Student: How does an antibody grip a helical surface crowded with aspartate and glutamate? Burying those charges is costly unless they find partners. The target is an LXG domain-containing protein from Cytophagales.

Target sequence: MTKEQINRLEMAQATNAYLDTHAAVWSAIPIISNYKTTLIQAIQGIQTASLVQESSQVFIGGSLRELKYQIAQKMDILDDLLEAFAADTANAELLSLSSNSASDYFRLSHEDFEIKTKNVIDLLETNLEDMTDYGMSAEQIEEVKTSFAVFQDKRGVPRSYQIQSRMATDDLASLFDEVNKTLSRMDNVLKRFKRANPSFFTGYQAARHIVKD

Starting antibody Fv: VH: DVQLQESGPSLVKPSQTLSLTCSVTGDSITSGHWSWIRKFPGNRLEYMGYVIYSGNTYYNPSLKSRISITRDTSKNQYYLDLNSVTTEDTATYYCANSSRGYWGQGTLVTVSA VL: DIVLTQSPATLSVTPGNSVSLSCRASQSVYKQLHWYQQKSHESPRLLIKAASTLMSGIPSRFSGSGSGTDFTLSINSVETEDFGMYFCQQSLNGPKTFGGGTKLEIK

Predicted starting complex, target first:
């Protein structure tokens, strides 16, 4: 939610709480009970949609980045062995392709990381027979391939969560519009208390005031 | 250009030791896997063994009591000794770095009385 | 020992047609399966390394696929120079082993 939306939600909650503590004043007006019910439902809907929006954004950023970091650390170890092999065999091309740190992998975009990691895995498999002398095993390569396959699968999932986040954003906009309309209607009906119960009306206006940060 | 060349006798008597030399040019035998592979009549290939850069050797268990692979890094050569041969050891013998695709021309060795 | 079973033993093909050669390992060799061609009176020629890596100088009509126990060498539009023996070889465990070969011959 934006700061403006947060401030508006806090105002709506304060207004609802104020009405709760002053039910004796308005409870005889049936339409105010209906508006208050609509307001409560909209507030609850906003809270639910906000949780979905935040959860989707945290999931997208945290999970994929953490997996990338773990793969980069495994690749660094295997890349060092490939680099030693390339140096010992005077293979300048292979040496240039295998001179990567964990940081070099991690700093790549997700797309470039996927391309680079796939290419180095292919080099590892092609050279494994000669690299067993360096302590490399087929199992080490398969372990990285398993983690990398999970990363590749999860790249499609962030698009799904982006769609969910956008849908929650659209729901929030609709729900805040409902809050605004309901409060405007309440304002009009409760104006009768401006003269009949000034203390109540002054408190209501205070609750309706949006506190900006 | 990497080249491998086998040399040694083409005829060996049963119970003798078959000894072959592989001369390597264009690459150093101090890196990679340097192998002996033989092809029997009837197109069956057998990976006999290899020596690696450290000097360690790996032998096919079917030959382990009879096979020895050694090297001389100063000559860039490696060697096969196969003891107590029989007519069943008649084959074309190749030296190879098979993982890099380097093969000698092969030498036919016949074991007969 | 890991046994490599090649099928068919002989494959007859008209030049221009495509073929596939099979190699099955008795246990998983992951991707450590290599393909060789051997023509009459020649040394074996490495075509494909690590199941699918085409060696430098090998025509692009050759390709390899598979992992674990089942592997395939494919030749698209066979040419007359492709006739000969084809062997698979594993490098993963124990003694390295070869398959029994497939003879590719003119139909």
């Amino acid at each position: 939610m934006t700061k403006e939306q947060i401030n508006r939600l806090e105002m709506a909650q304060a207004t609802n709480a104020y009405l709760d503590t002053h039910a004796a004043v308005w409870s005889a007006i049936p339409i105010i009970s209906n508006y208050k019910t609509t307001l409560i439902q909209a507030i609850q809907g906003i809270q639910t949609a906000s949780l979905v929006q935040e959860s989707s954004q945290v999931f997208i950023g945290g999970s994929l980045r953490e997996l990338k970091y773990q793969i980069a650390q495994k690749m660094d170890i295997l890349d060092d062995l490939l680099e030693a092999f390339a140096a010992d065999t005077a293979n300048a091309e292979l040496l240039s392709l295998s001179s990567n740190s964990a940081s070099d992998y991690f700093r790549l975009s997700h797309e470039d990381f996927e391309i680079k990691t796939k290419n180095v895995i292919d080099l590892l498999e092609t050279n494994l027979e000669d690299m067993t002398d360096y302590g490399m095993s087929a199992e080490q390569i398969e372990e990285v391939k398993t983690s990398f396959a999970v990363f590749q699968d999860k790249r499609g999932v962030p698009r799904s969560y982006q769609i969910q986040s956008r849908m929650a954003t659209d729901d929030l906009a609709s729900l805040f519009d409902e809050v605004n309309k309901t409060l405007s209607r309440m304002d009009n009906v409760l104006k009768r208390f401006k003269r009949a119960n000034p203390s109540f009306f002054t408190g209501y206006q205070a609750a309706r005031h949006i506190v900006k940060d | 250009d990497v080249q491998l060349q086998e040399s040694g006798p083409s005829l060996v008597k049963p119970s003798q030791t078959l000894s072959l030399t592989c001369s390597v040019t264009g690459d150093s035998i101090t890196s990679g896997h340097w192998s002996w592979i033989r092809k029997f009549p009837g197109n069956r290939l057998e990976y006999m063994g290899y020596v690696i850069y450290s000097g360690n050797t790996y032998y096919n268990p079917s030959l382990k009591s009879r096979i020895s692979i050694t090297r001389d890094t100063s000559k860039n050569q490696y060697y096969l000794d196969l003891n107590s041969v029989t007519t069943e050891d008649t084959a074309t013998y190749y030296c190879a770095n098979s993982s890099r695709g380097y093969w000698g021309q092969g030498t036919l060795v016949t074991v007969s009385a | 020992d890991i046994v490599l079973t090649q099928s068919p033993a002989t494959l007859s093909v008209t030049p221009g047609n495509s073929v596939s050669l099979s190699c099955r390992a008795s246990q998983s060799v992951y991707k450590q399966l290599h393909w060789y061609q051997q023509k009459s009176h020649e040394s074996p020629r490495l075509l494909i390394k690590a199941a699918s890596t085409l060696m430098s100088g090998i025509p692009s009509r050759f390709s390899g696929s598979g992992s674990g126990t089942d592997f395939t060498l494919s030749i698209n539009s066979v040419e007359t120079e492709d006739f000969g023996m084809y062997f698979c070889q594993q490098s993963l465990n124990g003694p390295k082993t070869f398959g029994g070969g497939t003879k590719l011959e003119i139909k």

Tutor: The structures and outcomes here all come from prediction, with no binding measured. Numbering runs sequentially along each chain. At the start, light-chain K49 and K96 form salt bridges with target E129, heavy-chain S99 and R100 engage target D130, and heavy-chain H33 hydrogen-bonds to target D133. Each design is compared with its parent, the best so far.

Student: Which binds more tightly, the parent or a design with heavy-chain H33N and light-chain Y30F?

Tutor: The parent, by a wide predicted margin. Its H33 hydrogen-bonds to target D133 and the E129 backbone, while its Y30 rests against target A138 and E142. The variant cannot be placed reliably, and neither mutation can be singled out.

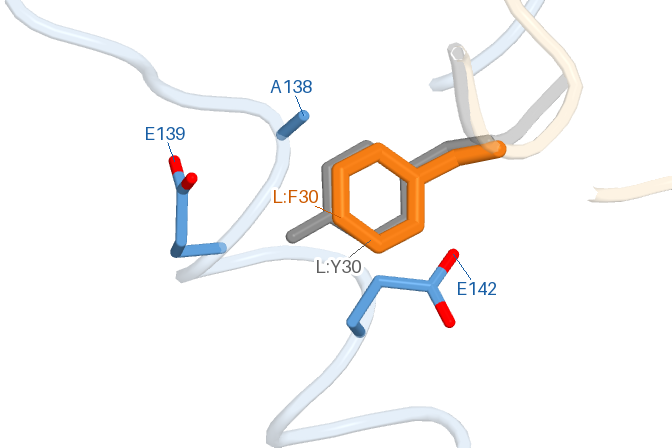
Light-chain Y30F is overlaid on the parent's pose, with the old side chain gray, the new one orange, and target A138, E139 and E142 blue. Each close-up shows one of several predicted models, with close polar atoms joined by dashes; the description keeps to bonds found in a majority of the models.

Student: Does binding go down with light-chain Y30H, T53L and S91K?

Tutor: Yes, it is predicted to fall sharply. Leucine cannot keep T53's hydrogen bond to target T126, and lysine may crowd the spot where S91 meets target E129. Without a dependable pose, that remains inference.

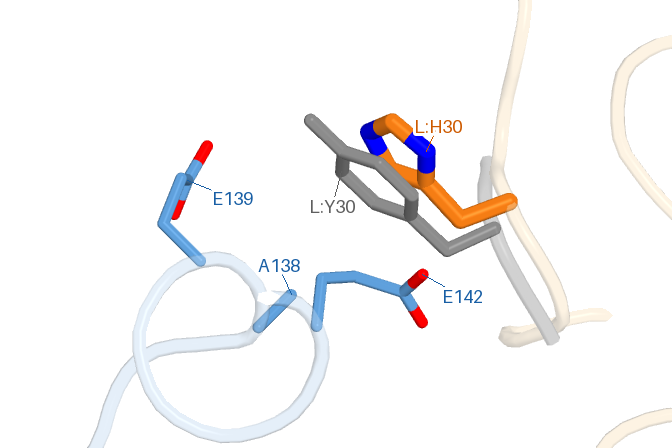
Light-chain Y30H is overlaid near target A138, E139 and E142.

Student: Does heavy-chain G32D with light-chain Y30R and K96R weaken or strengthen the grip?

Tutor: It greatly weakens the predicted grip, leaving no clear pose. G32D puts an acid near target D130, and K96R alters a salt-bridge partner of target E129, but the cause is unresolved.

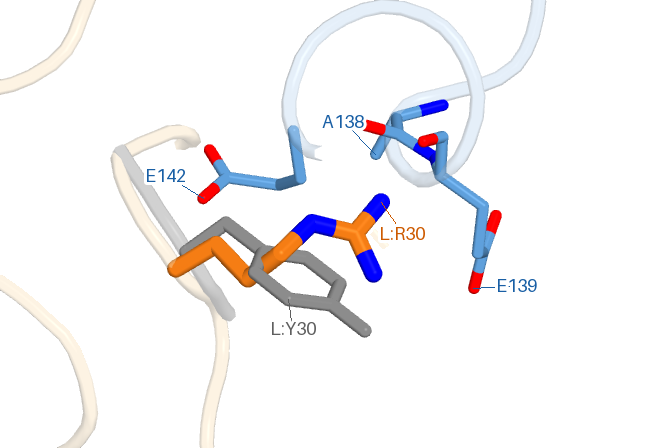
Light-chain Y30R is overlaid beside target A138, E139 and E142.

Student: What happens with heavy-chain S99N alone?

Tutor: Predicted binding deteriorates badly. This CDR-H3 serine lies against target E129 and hydrogen-bonds to D130. Asparagine is also polar, yet gives no reliable pose, suggesting that the position needs a small hydroxyl side chain.

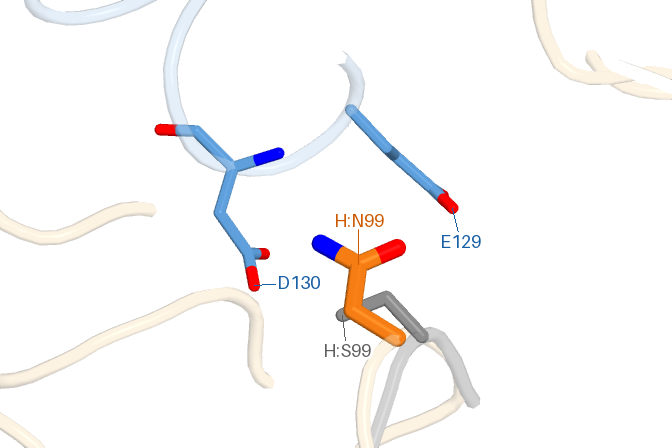
Heavy-chain S99N is overlaid near target E129 and D130.

Student: Suppose heavy-chain S31L and I52F are introduced?

Tutor: Binding is expected to improve, and this becomes the parent. S31 only grazes target D88 and T89, whereas leucine settles against D88. F52 keeps isoleucine's contact with target D133. Fuller packing may help, though the credit cannot be divided.

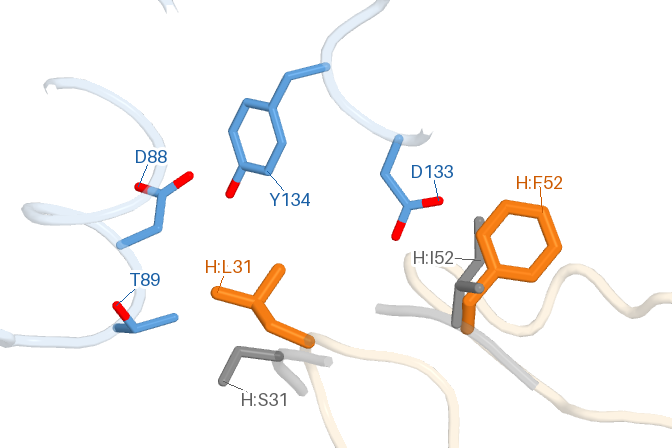
Heavy-chain S31L and I52F appear with target D88, T89, D133 and Y134.

Student: Are heavy-chain Y53E and S98R with light-chain T53S beneficial?

Tutor: No, they are predicted to be detrimental. R98 gains a salt bridge to target E129, E53 hydrogen-bonds to target Y134, and S53 keeps the bond to target T126. But the pose shifts, and heavy-chain L31, H33 and S99 each lose a contact, which may outweigh the gains.

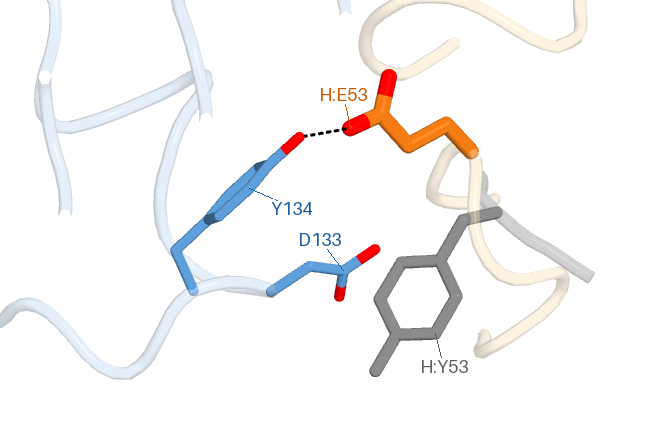
Heavy-chain Y53E appears with target D133 and Y134.

Student: Which holds tighter, the parent or a design with heavy-chain H33N and Y53K plus light-chain K96R?

Tutor: The parent, according to the prediction. K53 pairs with target D88, R96 keeps the bridge to target E129, and N33 bonds to target D130 and the E129 backbone instead of D133. Heavy-chain L31 loses its packing on D88, so the new charge pair may come at a price.

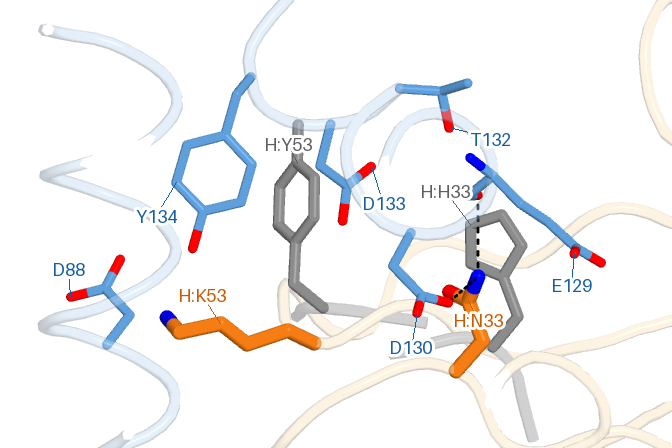
Heavy-chain H33N and Y53K appear with target D88, E129, D130 and D133.

Student: Does binding drop after heavy-chain L31S with light-chain M55L and L92I?

Tutor: Yes, predicted binding drops. Serine gives up leucine's packing on target D88, and neither new light-chain residue makes steady contact. Light-chain K49 also loses its bridge to target E129, and heavy-chain H33 its bond to target D133.

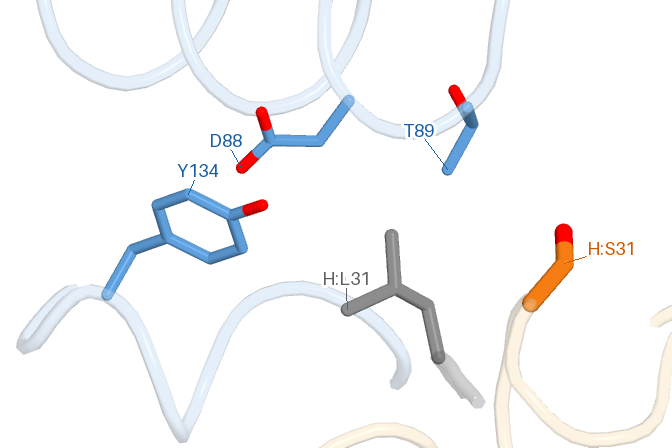
Heavy-chain L31S appears with target D88, T89 and Y134.

Student: Does heavy-chain Y53L loosen or tighten the hold?

Tutor: It tightens the modelled hold and is carried forward. Tyrosine at this CDR-H2 position packs against target D133, while leucine hardly reaches it. The contacts do not explain the gain.

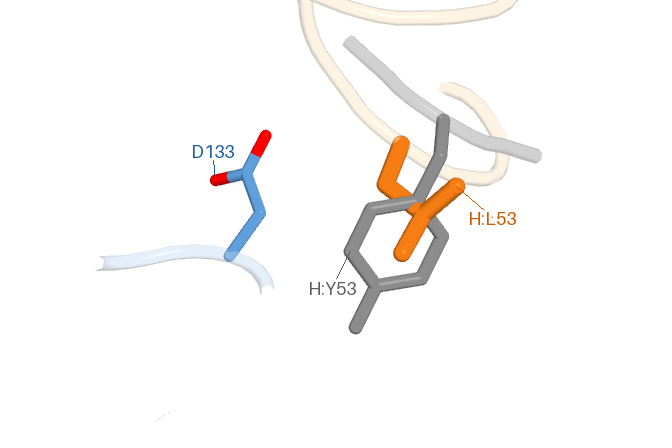
Heavy-chain Y53L appears beside target D133.

Student: What happens with heavy-chain H33N, F52L and S54T?

Tutor: Predicted binding improves, making this the parent. N33 trades histidine's bond to target D133 for bonds to the D130 side chain and backbone. T54 now packs against and hydrogen-bonds to D133, where serine had no steady contact, and L52 touches target T132 and D133. Heavy-chain L31 and L53 gain packing around target F85, T89 and A90, though light-chain T53 loses its bond to target T126. Perhaps N33 suits this combination because T54 takes over D133.

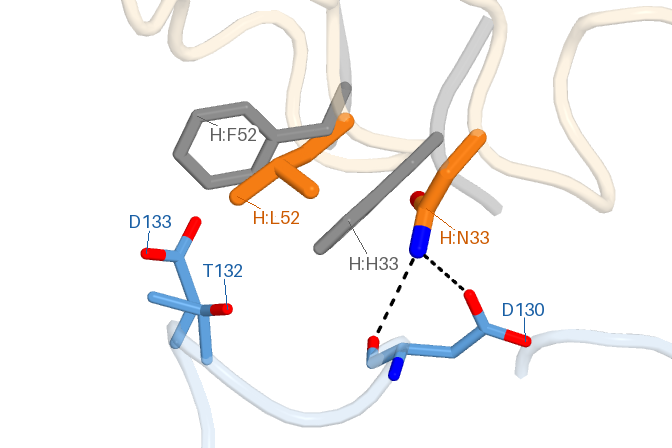
Heavy-chain H33N and F52L appear with target D130, T132 and D133, the parent overlaid on the new pose.

Student: Suppose the binder takes heavy-chain L53E with light-chain Y30I and L92A?

Tutor: Binding is expected to weaken greatly, and no trustworthy pose emerges. L53 lies against target F85, D88 and T89, where glutamate could be repelled by D88. Y30I also removes a ring that covers target A138, E139 and E142.

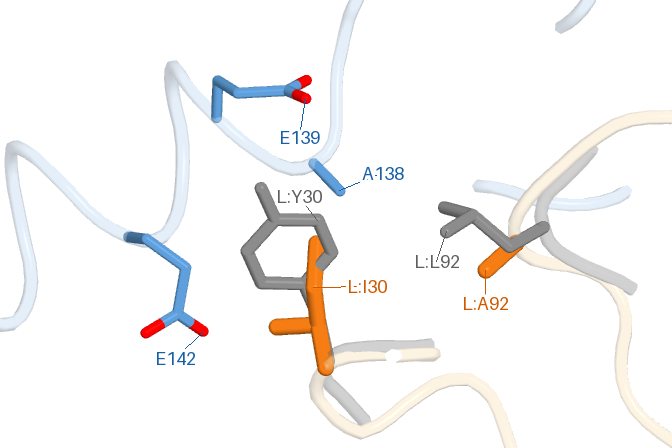
Light-chain Y30I and L92A are overlaid near target A138, E139 and E142.

Student: Can heavy-chain Y50R with light-chain Y30F and G94I be considered beneficial?

Tutor: Yes, the prediction favors them, and all three are kept. Y50 merely brushes target T132, but arginine forms a salt bridge with D130 and hydrogen-bonds to T132 and the E129 backbone. F30 keeps the ring's packing without the bond to target E139, and I94 makes no steady contact. Heavy-chain L52 and L53 lose some packing. Arginine plausibly drives the gain, but no design isolates it.

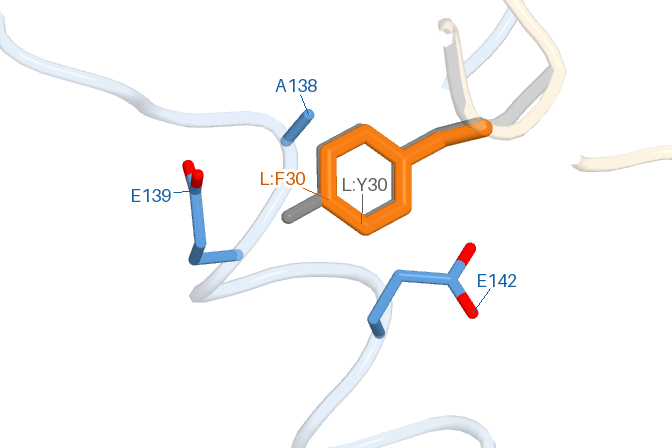
Light-chain Y30F appears with target A138, E139 and E142.

Student: Which binds better, the parent or a design with heavy-chain L53F and light-chain Q32L and S91T?

Tutor: The parent is predicted to bind far better. Leucine cannot reproduce Q32's hydrogen bond to the target E125 backbone, and the larger F53 and T91 may crowd their neighbors. The variant's placement is too uncertain to tell.

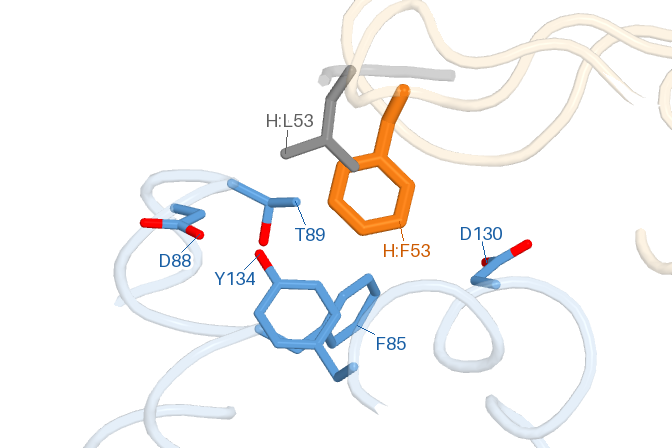
Heavy-chain L53F appears with target F85, D88 and T89.

Student: Does binding fall with heavy-chain L31K and L53P plus light-chain S91V?

Tutor: Yes, computed binding falls. K31 keeps target T89 but loses A90, and P53 gives up target D88 and T89. V91 still meets target E129, but light-chain K49 loses its salt bridge there.

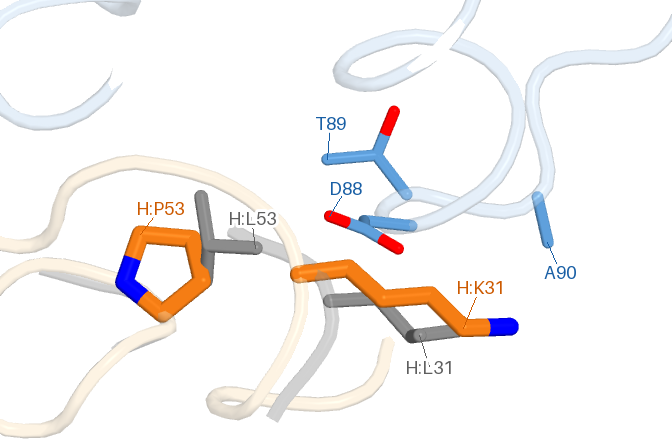
Heavy-chain L31K and L53P appear with target D88, T89 and A90, the parent overlaid on the new pose.

Student: Do heavy-chain T54N and S99V with light-chain F30G strengthen or weaken the grip?

Tutor: They severely weaken the predicted grip, with no convincing pose. Valine lacks the hydroxyl that bonds to target D130, glycine removes the ring over target A138, E139 and E142, and asparagine alters a partner of target D133. Any of these could contribute.

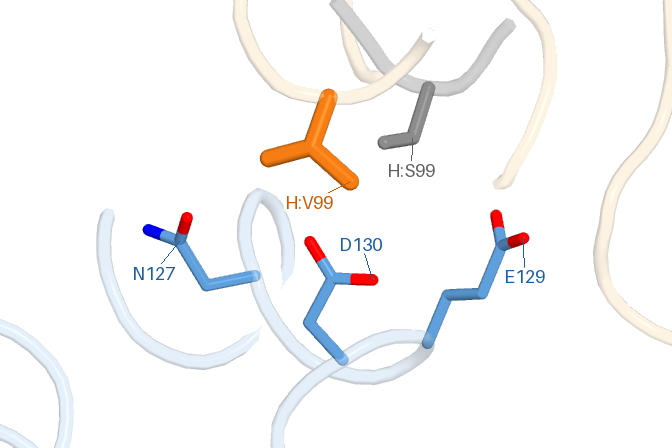
Heavy-chain S99V appears with target N127, E129 and D130.

Student: What does heavy-chain T54I do?

Tutor: Modelled binding deteriorates. Isoleucine still packs against target D133 but loses threonine's hydrogen bond, suggesting that covering this carboxylate without a well-placed donor is costly.

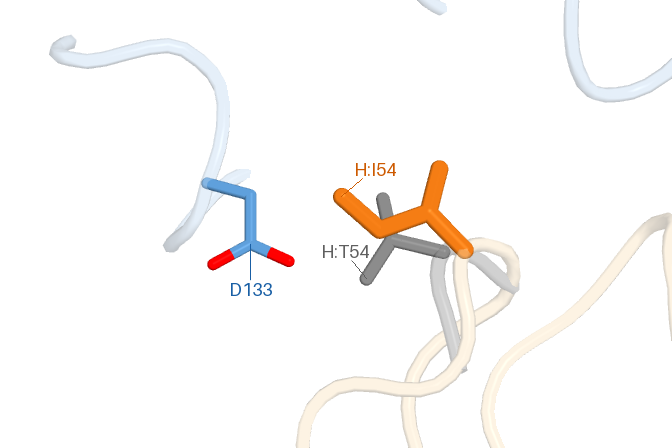
Heavy-chain T54I appears beside target D133.

Student: Suppose heavy-chain L31F is introduced?

Tutor: Binding is expected to weaken. Leucine contacts target T89 and A90, whereas phenylalanine lies on D88 and T89. Heavy-chain N33, L53 and S99 each lose a contact, so the ring may disturb the surrounding fit.

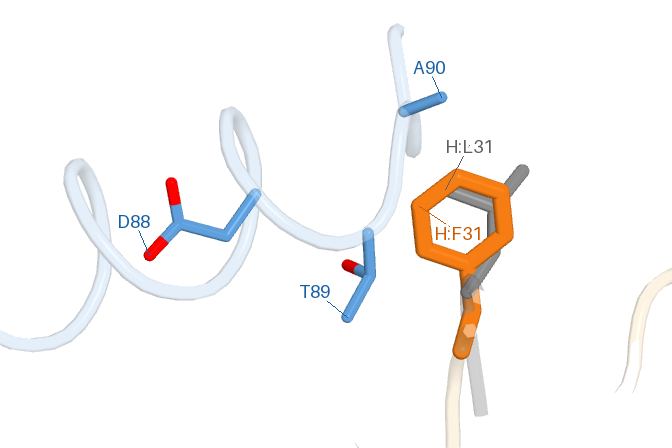
Heavy-chain L31F appears with target D88, T89 and A90.

Student: Which design is best overall?

Tutor: The one carrying heavy-chain S31L, H33N, Y50R, I52L, Y53L and S54T with light-chain Y30F and G94I. It is predicted to bind far better than the start, with a confidently modelled interface.

Its sequence: VH: DVQLQESGPSLVKPSQTLSLTCSVTGDSITLGNWSWIRKFPGNRLEYMGRVLLTGNTYYNPSLKSRISITRDTSKNQYYLDLNSVTTEDTATYYCANSSRGYWGQGTLVTVSA VL: DIVLTQSPATLSVTPGNSVSLSCRASQSVFKQLHWYQQKSHESPRLLIKAASTLMSGIPSRFSGSGSGTDFTLSINSVETEDFGMYFCQQSLNIPKTFGGGTKLEIK

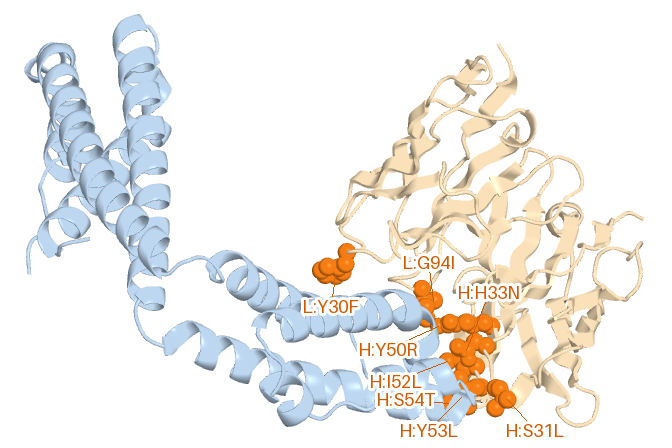
The whole final complex shows the target in pale blue, the binder in pale orange, and side chains that differ from the start as orange spheres.

Student: So what does this target want from a binder?

Tutor: The predictions favor well-placed partners for its central acids. Target E129 takes light-chain K49 and K96. Target D130 takes heavy-chain R50, N33 and the small hydroxyl of S99, while target D133 takes hydrogen bonds from heavy-chain T54, N56 and Y58.

Around that center, they favor leucines at heavy-chain 31 and 53 against target D88 to A90, an aromatic ring such as phenylalanine at light-chain 30 over target A138, E139 and E142, and light-chain Q32 bonding to the target E125 backbone.

Single mutations argue against enlarging heavy-chain S99 or L31, or replacing the hydroxyl of heavy-chain T54. Combined mutations suggest, less firmly, keeping light-chain S91 small and avoiding new acids at the interface. Even on this acidic surface, designs that gain a salt bridge can be predicted to bind worse when other contacts are lost.